Side-chain choices in a minibinder for a Pseudomonas periplasmic component

How does a small protein hold a surface that mixes greasy side chains with backbone groups in need of hydrogen bonds? It must cover the first without stranding the second. That is the problem this site on a periplasmic component from the Pseudomonas syringae group poses to a 92-residue minibinder. Every structure and binding outcome here is a computed prediction, and none is measured at the bench.

Target sequence: MKLLRPTYQRSQAATILIDWVKQGVDFSIVAANNDEMAIGAIMGLEKAGKNAKDYLVGGIDGTPDGLKLMAEGKMAVSVFQDAVGQANGAVDAALSMARGETLASPVIWVPFKLITPENRQEFE

Starting binder, our first lead: MTAEEARQVAHEEIEEYYKENGLEEYLPQTLASVDEDFDDPIRLSKKDGKSEETIDDLGVLLAALWVMAVKNPGKNVLIAFDKKGNKLKPSN

The two are predicted to dock like this:
Amino acid sequence: MKLLRPTYQRSQAATILIDWVKQGVDFSIVAANNDEMAIGAIMGLEKAGKNAKDYLVGGIDGTPDGLKLMAEGKMAVSVFQDAVGQANGAVDAALSMARGETLASPVIWVPFKLITPENRQEFE
Amino acid sequence: MTAEEARQVAHEEIEEYYKENGLEEYLPQTLASVDEDFDDPIRLSKKDGKSEETIDDLGVLLAALWVMAVKNPGKNVLIAFDKKGNKLKPSN
């Protein structure tokens, strides 16, 4: 048995998903802003007695643990952010949004690629 | 929400963001990538005999992820959708 490392983000996401299941809301789609939150969501669904394969869970980053869950059929897709120019654009955008500011130039264009079960080996 | 409606939402959100941030020259490339991401997984799901509902749900997921990746990099956000396409948000 392989254990996923618990993190604050994973625990936070798991708690949210457990609460959604307890509320009895009929949901099937979970979009997470990063793979850590997506992994935590999957962990939460399973802790709540659900089969994660019955849901469409997606993340962003294409992390090794996210791709492992994709190989297991638990993560449907992940959006990969091309590293060229991304560090500058991501820092500037995050700072502006944290301050409540309108995003302005210089925002560097960052291409994205979709990771699916069919192409995940290209990102491993 | 249908997969085509979800694709259109992603188009509109990304177009607005790119125009506001001086990224218009990259719009054609980006929208082509969005369309490819919708076309390939949706086409494969239809070949596998997935229901129209499952295909539409995949479209909703793809649209949400694309918009999040473009507009909210680095945030810790979860969005869930029910079978009617309604959002469920615990925070943010």

Step 1. Problem: We change the binder's L to V at position 65, M to L at 68 and L to Q at 78. In helix 3, L65 and M68 meet the target around A31; on the binder's strand, L78 touches target A13, I16, A32 and M37. Do these substitutions improve predicted binding? Solution: No, they make it worse. Q78 hydrogen-bonds to the backbone of target M37 but leaves I16. A polar amide may suit this greasy pocket poorly, though any of the three could be responsible.

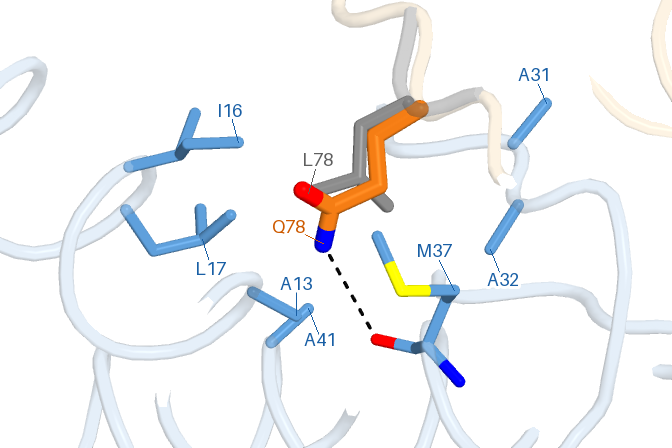
L to Q at position 78, old side chain gray and new orange, with target residues including A13, I16 and M37 in blue. These views use one predicted model apiece and draw its polar contacts as dashes; some don't hold up in repeat predictions, and the text doesn't count them.

Step 2. Problem: Take W to L at position 66 and A to V at 80. W66, in helix 3, rests on target F112, and the strand's A80 on target W20 and F27. Tell me if this compromises modelled binding. Solution: It doesn't; it strengthens it, and this becomes the current lead. L66 meets target V79 instead, while V80 adds target V30. Either could improve the nonpolar fit.

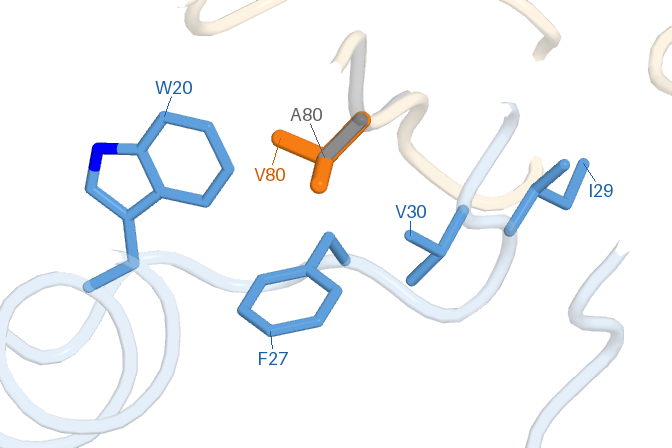
A to V at position 80, beside target W20, F27 and V30.

Step 3. Problem: Consider T to F at position 30, L to V at 58 and F to M at 81. T30 grazes target F112, L58 grazes target L56 and V77, and the strand's F81 lies against target I29. Would this variant be predicted to bind better or worse than the current lead? Solution: Worse. F30 settles against target F112, V58 only skims target L56, and M81 keeps its backbone pairing. These contacts do not clearly explain the decline.

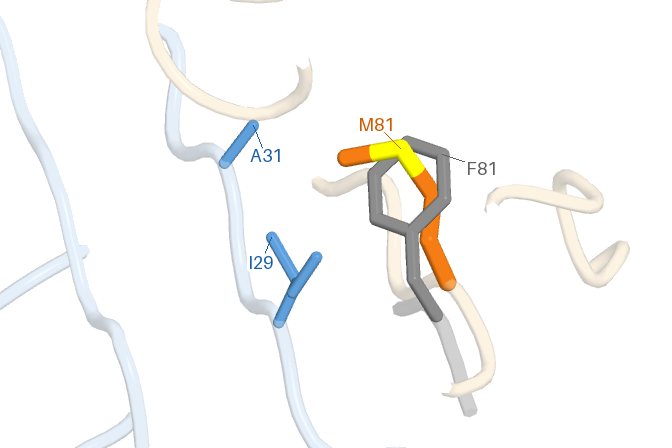
F to M at position 81, beside target I29 and A31.

Step 4. Problem: Now try L to V at position 61 and F to V at 81. From helix 3, L61 spans target I29, A31, L56, G58 and V77; F81 pairs with the target backbone at S28 and I29. Describe the expected binding compared with the current lead. Solution: It is far weaker. V61 reaches only target I29, and V81 loses the hydrogen bond to target S28. Valine probably leaves the space at 61 underfilled, although both substitutions may contribute.

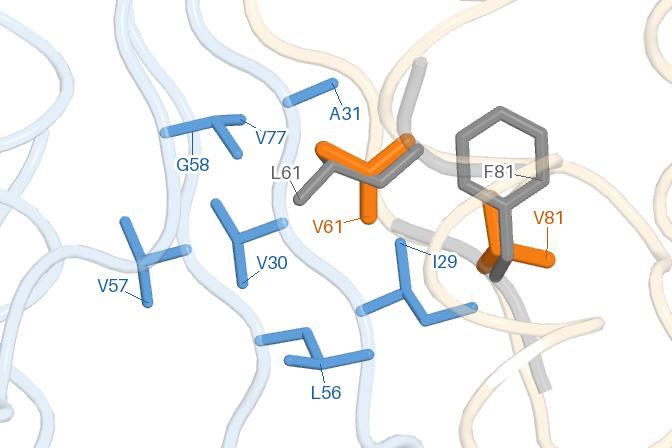
L to V at position 61 and F to V at 81, with target I29, A31, L56 and V77.

Step 5. Problem: We make Q to E at position 29, N to G at 76 and F to Y at 81. Q29 has no lasting partner, the loop's N76 hydrogen-bonds to target Q9 and N34, and F81 touches target I29. Does this impair predicted binding? Solution: Yes, it does. E29 skims target W109 and Y81 preserves the old contacts, but G76 loses those hydrogen bonds. Removing the amide and loosening the loop is a plausible cause.

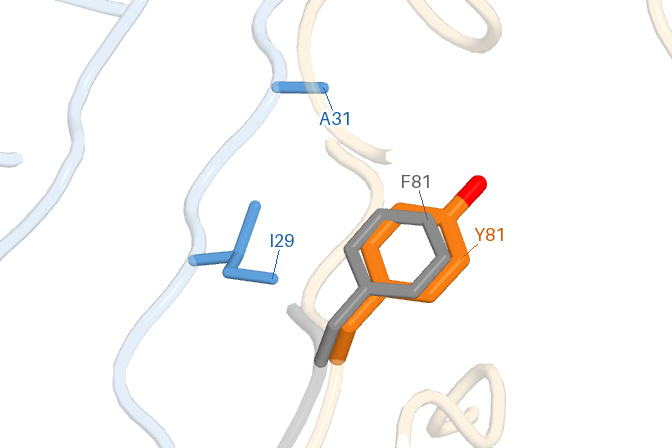
F to Y at position 81, near target I29 and A31.

Step 6. Problem: Take S to Y at position 33 and A to V at 64. In helix 2, S33 touches target P111 and hydrogen-bonds to the backbone of target F112; A64 hardly reaches target A31. Does the pair improve computed binding? Solution: No, it worsens it. V64 now meets target A31, while Y33 moves to target W109 and gives up the hydrogen bond, which may be the costly part.

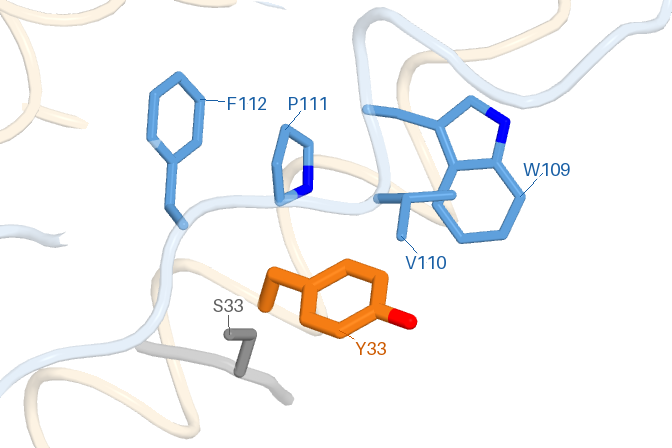
S to Y at position 33, with target W109, P111 and F112.

Step 7. Problem: Consider A to P at position 69 and L to K at 78. A69, in helix 3, touches target F112; L78 sits among target A13, I16, W20, A32 and M37. Tell me if this compromises predicted binding. Solution: Yes, severely. P69 adds target I60, but K78 holds no stable contact, the binder shifts, and loop hydrogen bonds to target N33 and N34 disappear. Burying a charge is expensive and proline strains helices, so either could be at fault.

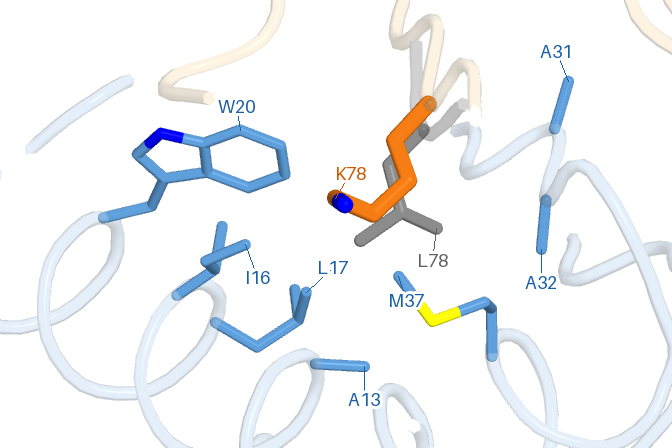
L to K at position 78, with target A13, I16, W20 and M37.

Step 8. Problem: Try D to M at position 57, in helix 3, and F to W at 81. Both old side chains lean on target I29. Would modelled binding be better or worse than the current lead's? Solution: Better, and both substitutions carry forward. M57 extends to target S28 and L56, and W81 adds target A31. Larger hydrophobic groups probably cover this patch more fully, though we cannot divide the credit.

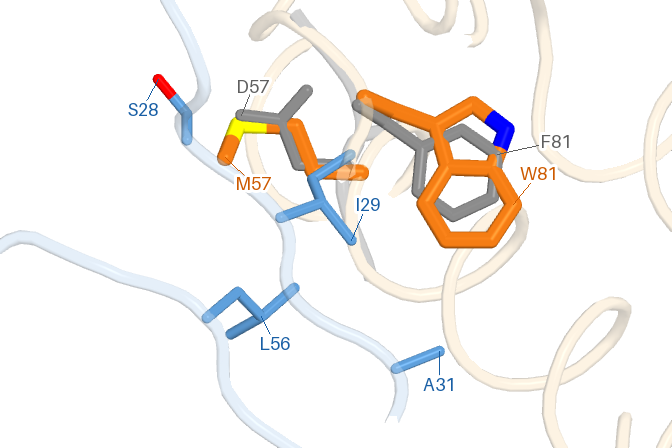
D to M at position 57 and F to W at 81, with target S28, I29, A31 and L56.

Step 9. Problem: We change D to A at position 48 and V to A at 80. D48, in helix 2, has no regular partner; V80 touches target W20, F27 and V30. Describe the predicted binding. Solution: It roughly matches the current lead, which stays. A48 finds no partner and A80 loses target V30. That contact seems dispensable, hinting that L66 matters more in step 2.

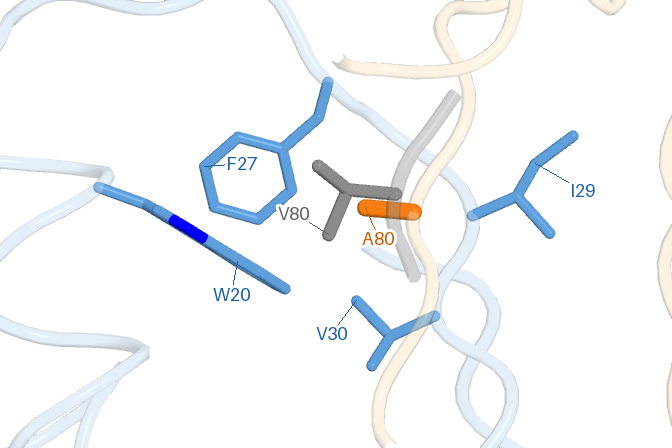
V to A at position 80, near target W20, F27 and V30.

Step 10. Problem: Combine P to L at position 41 with D to A at 48 and V to A at 80. P41, in helix 2, touches target L114; the other two start as in step 9. Does this impair expected binding? Solution: No, it improves it, and all three enter the current lead. L41 still meets target L114, A48 reaches target E118, and binder D37 hydrogen-bonds to the backbone of target L114. Only position 41 distinguishes this from step 9, so leucine earns the credit here, perhaps by allowing a more regular helix.

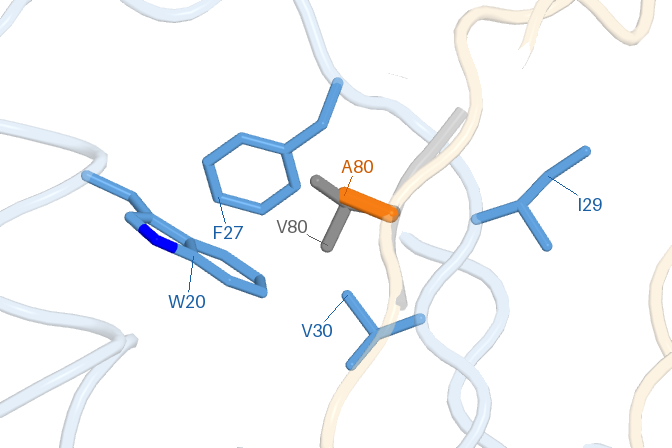
V to A at position 80, with target W20, F27, I29 and V30.

Step 11. Problem: Take L to M at position 61, N to E at 72 and K to T at 83. L61 covers the patch around target G58; in the loops, N72 makes a backbone hydrogen bond with target N33 and K83 grazes target S28. Does this improve predicted binding? Solution: No, it makes it worse. M61 adds target V57 and the other two keep their contacts, but binder V60 leaves target I29 and binder L78 leaves target W20. Methionine may disturb the packing, though the cause is not isolated.

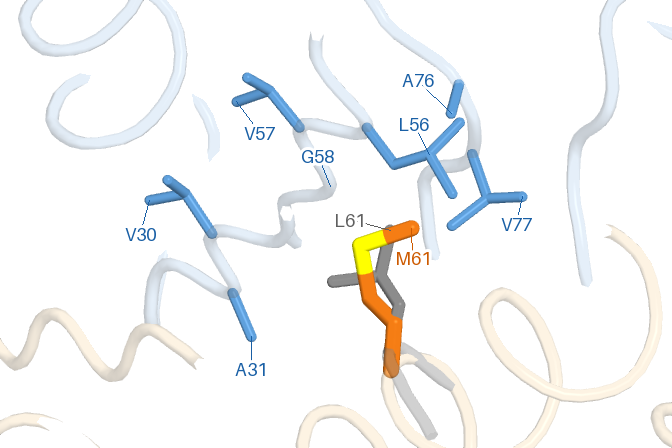
L to M at position 61, among target A31, L56, V57, G58 and V77.

Step 12. Problem: Consider Q to E at position 29, N to E at 76 and I to L at 79. Q29 now touches target W109, N76 hydrogen-bonds to target Q9 and N34, and I79 pairs with target A31. Tell me if modelled binding is compromised. Solution: No, it is about the same, and the current lead stays. E29 leaves target W109, L79 keeps its pairing, and E76 retains the bond to target Q9, which may suffice.

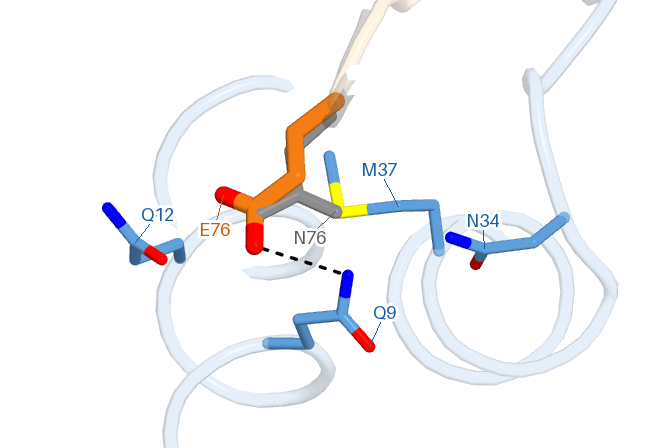
N to E at position 76, near target Q9, N34 and M37.

Step 13. Problem: Try T to K at position 30 and S to N at 33. T30 skims target W109; S33 engages target P111 and the backbone of F112. Would predicted binding be better or worse? Solution: Neither, so we keep the current lead. K30 only brushes target F112, and N33 reproduces serine's contacts. A compact polar side chain seems to be enough at 33.

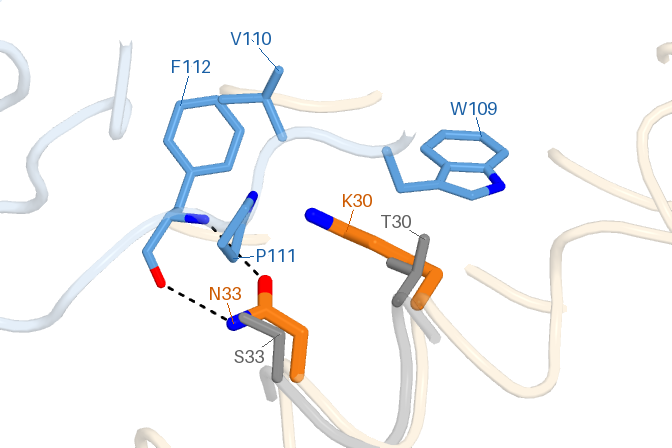
T to K at position 30 and S to N at 33, with target W109, P111 and F112.

Step 14. Problem: We make E to F at position 25, in helix 2, and P to V at 73, in a loop. E25 grazes target S105 and P106; P73 has no persistent contact. Describe the computed binding. Solution: It is much like that of the current lead, which remains. F25 finds no partner and V73 only skims target N33, so both positions appear peripheral.

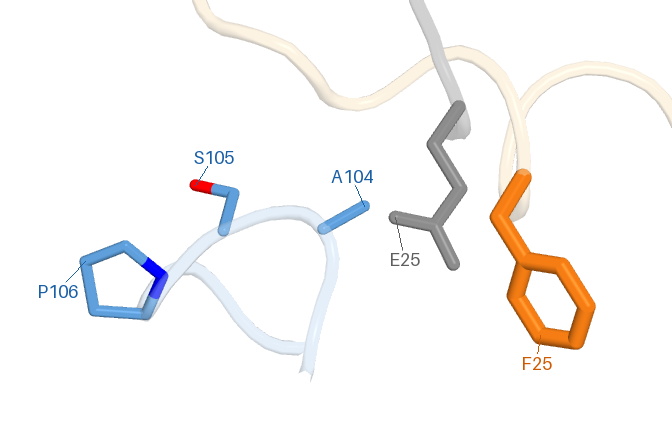
E to F at position 25, near target S105 and P106.

Step 15. Problem: Now take E to I at position 25 and I to Y at 79. E25 again brushes target S105 and P106, and I79 pairs with target A31. Does this impair predicted binding? Solution: No, it is left intact, with no change of lead. I25 makes no lasting contact and Y79 keeps the pairing. That bond joins two backbones, which probably explains why isoleucine, leucine and tyrosine all serve.

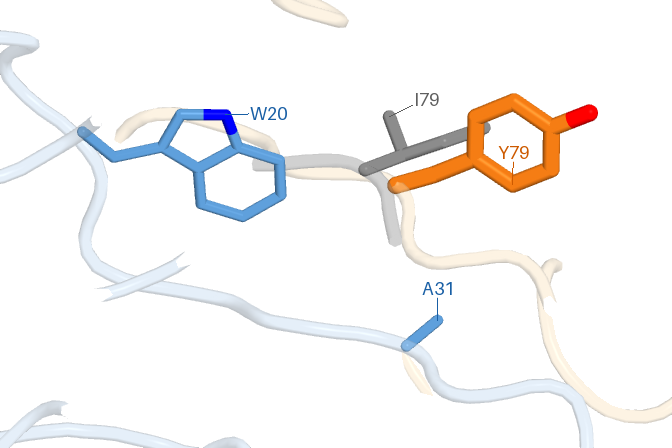
I to Y at position 79, with target W20 and A31.

Step 16. Problem: Consider D to N at position 37, W to Y at 81 and P to E at 90. D37 engages target K113 and L114, W81 covers target I29 and A31, and the loop's P90 touches target W20 and V25. Does this improve expected binding? Solution: No, it is roughly neutral, and the current lead stands. N37 hydrogen-bonds to the target backbone at F112 and L114, Y81 loses target A31, and E90 merely grazes target W20. Gains and losses may cancel.

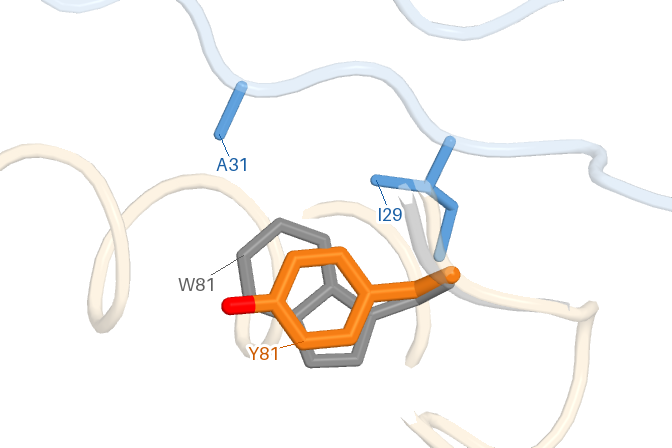
W to Y at position 81, beside target I29 and A31.

Step 17. Problem: Try Y to V at position 26 and Q to K at 29. Both old residues, in helix 2, rest on target W109, and Y26 also meets target V107. Tell me if this compromises predicted binding. Solution: No, it holds about level, and neither substitution is kept. V26 and K29 both touch target W109, so the lost contact with target V107 seems to matter little.

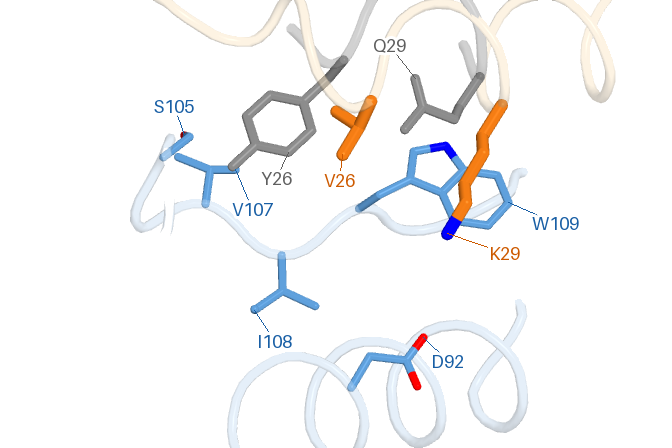
Y to V at position 26 and Q to K at 29, with target V107 and W109.

The best design overall comes from step 10 and is predicted to bind far better than the start, with a confidently modelled interface. It carries P to L at position 41, D to A at 48, D to M at 57, W to L at 66 and F to W at 81.

Its sequence: MTAEEARQVAHEEIEEYYKENGLEEYLPQTLASVDEDFDDLIRLSKKAGKSEETIDMLGVLLAALLVMAVKNPGKNVLIAWDKKGNKLKPSN

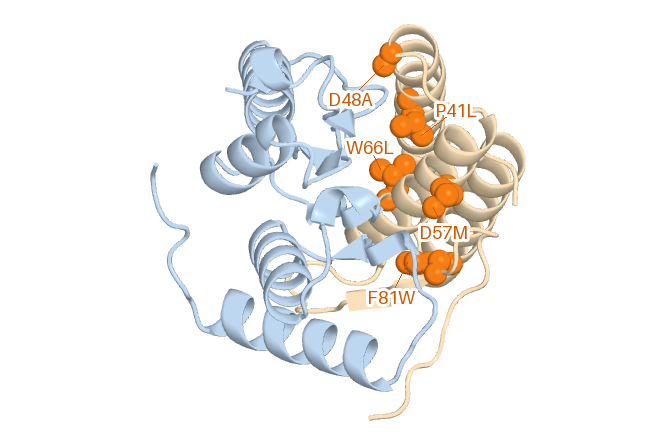
The whole final complex, target pale blue and binder pale orange, with side chains that differ from the start as orange spheres.

So what does this target want? The predictions favor a hydrophobic core: binder L61 and L65 against the target strands around A31 and G58, and binder L78 in the pocket by target I16 and M37. They also favor designs with binder L66, M57 together with W81, and leucine over proline at 41. Binder positions 77, 79 and 81 supply backbone pairing, while polar side chains at 33, 37 and 76 offer hydrogen bonds. Positions 25, 26, 29 and 79 appear tolerant, and 80 accepts alanine or valine.

What should we avoid? The predictions disfavor variants with a polar or charged residue at 78, valine or methionine at 61, proline at 69, glycine at 76 or tyrosine at 33. Each comes with other substitutions, so each warning remains an inference.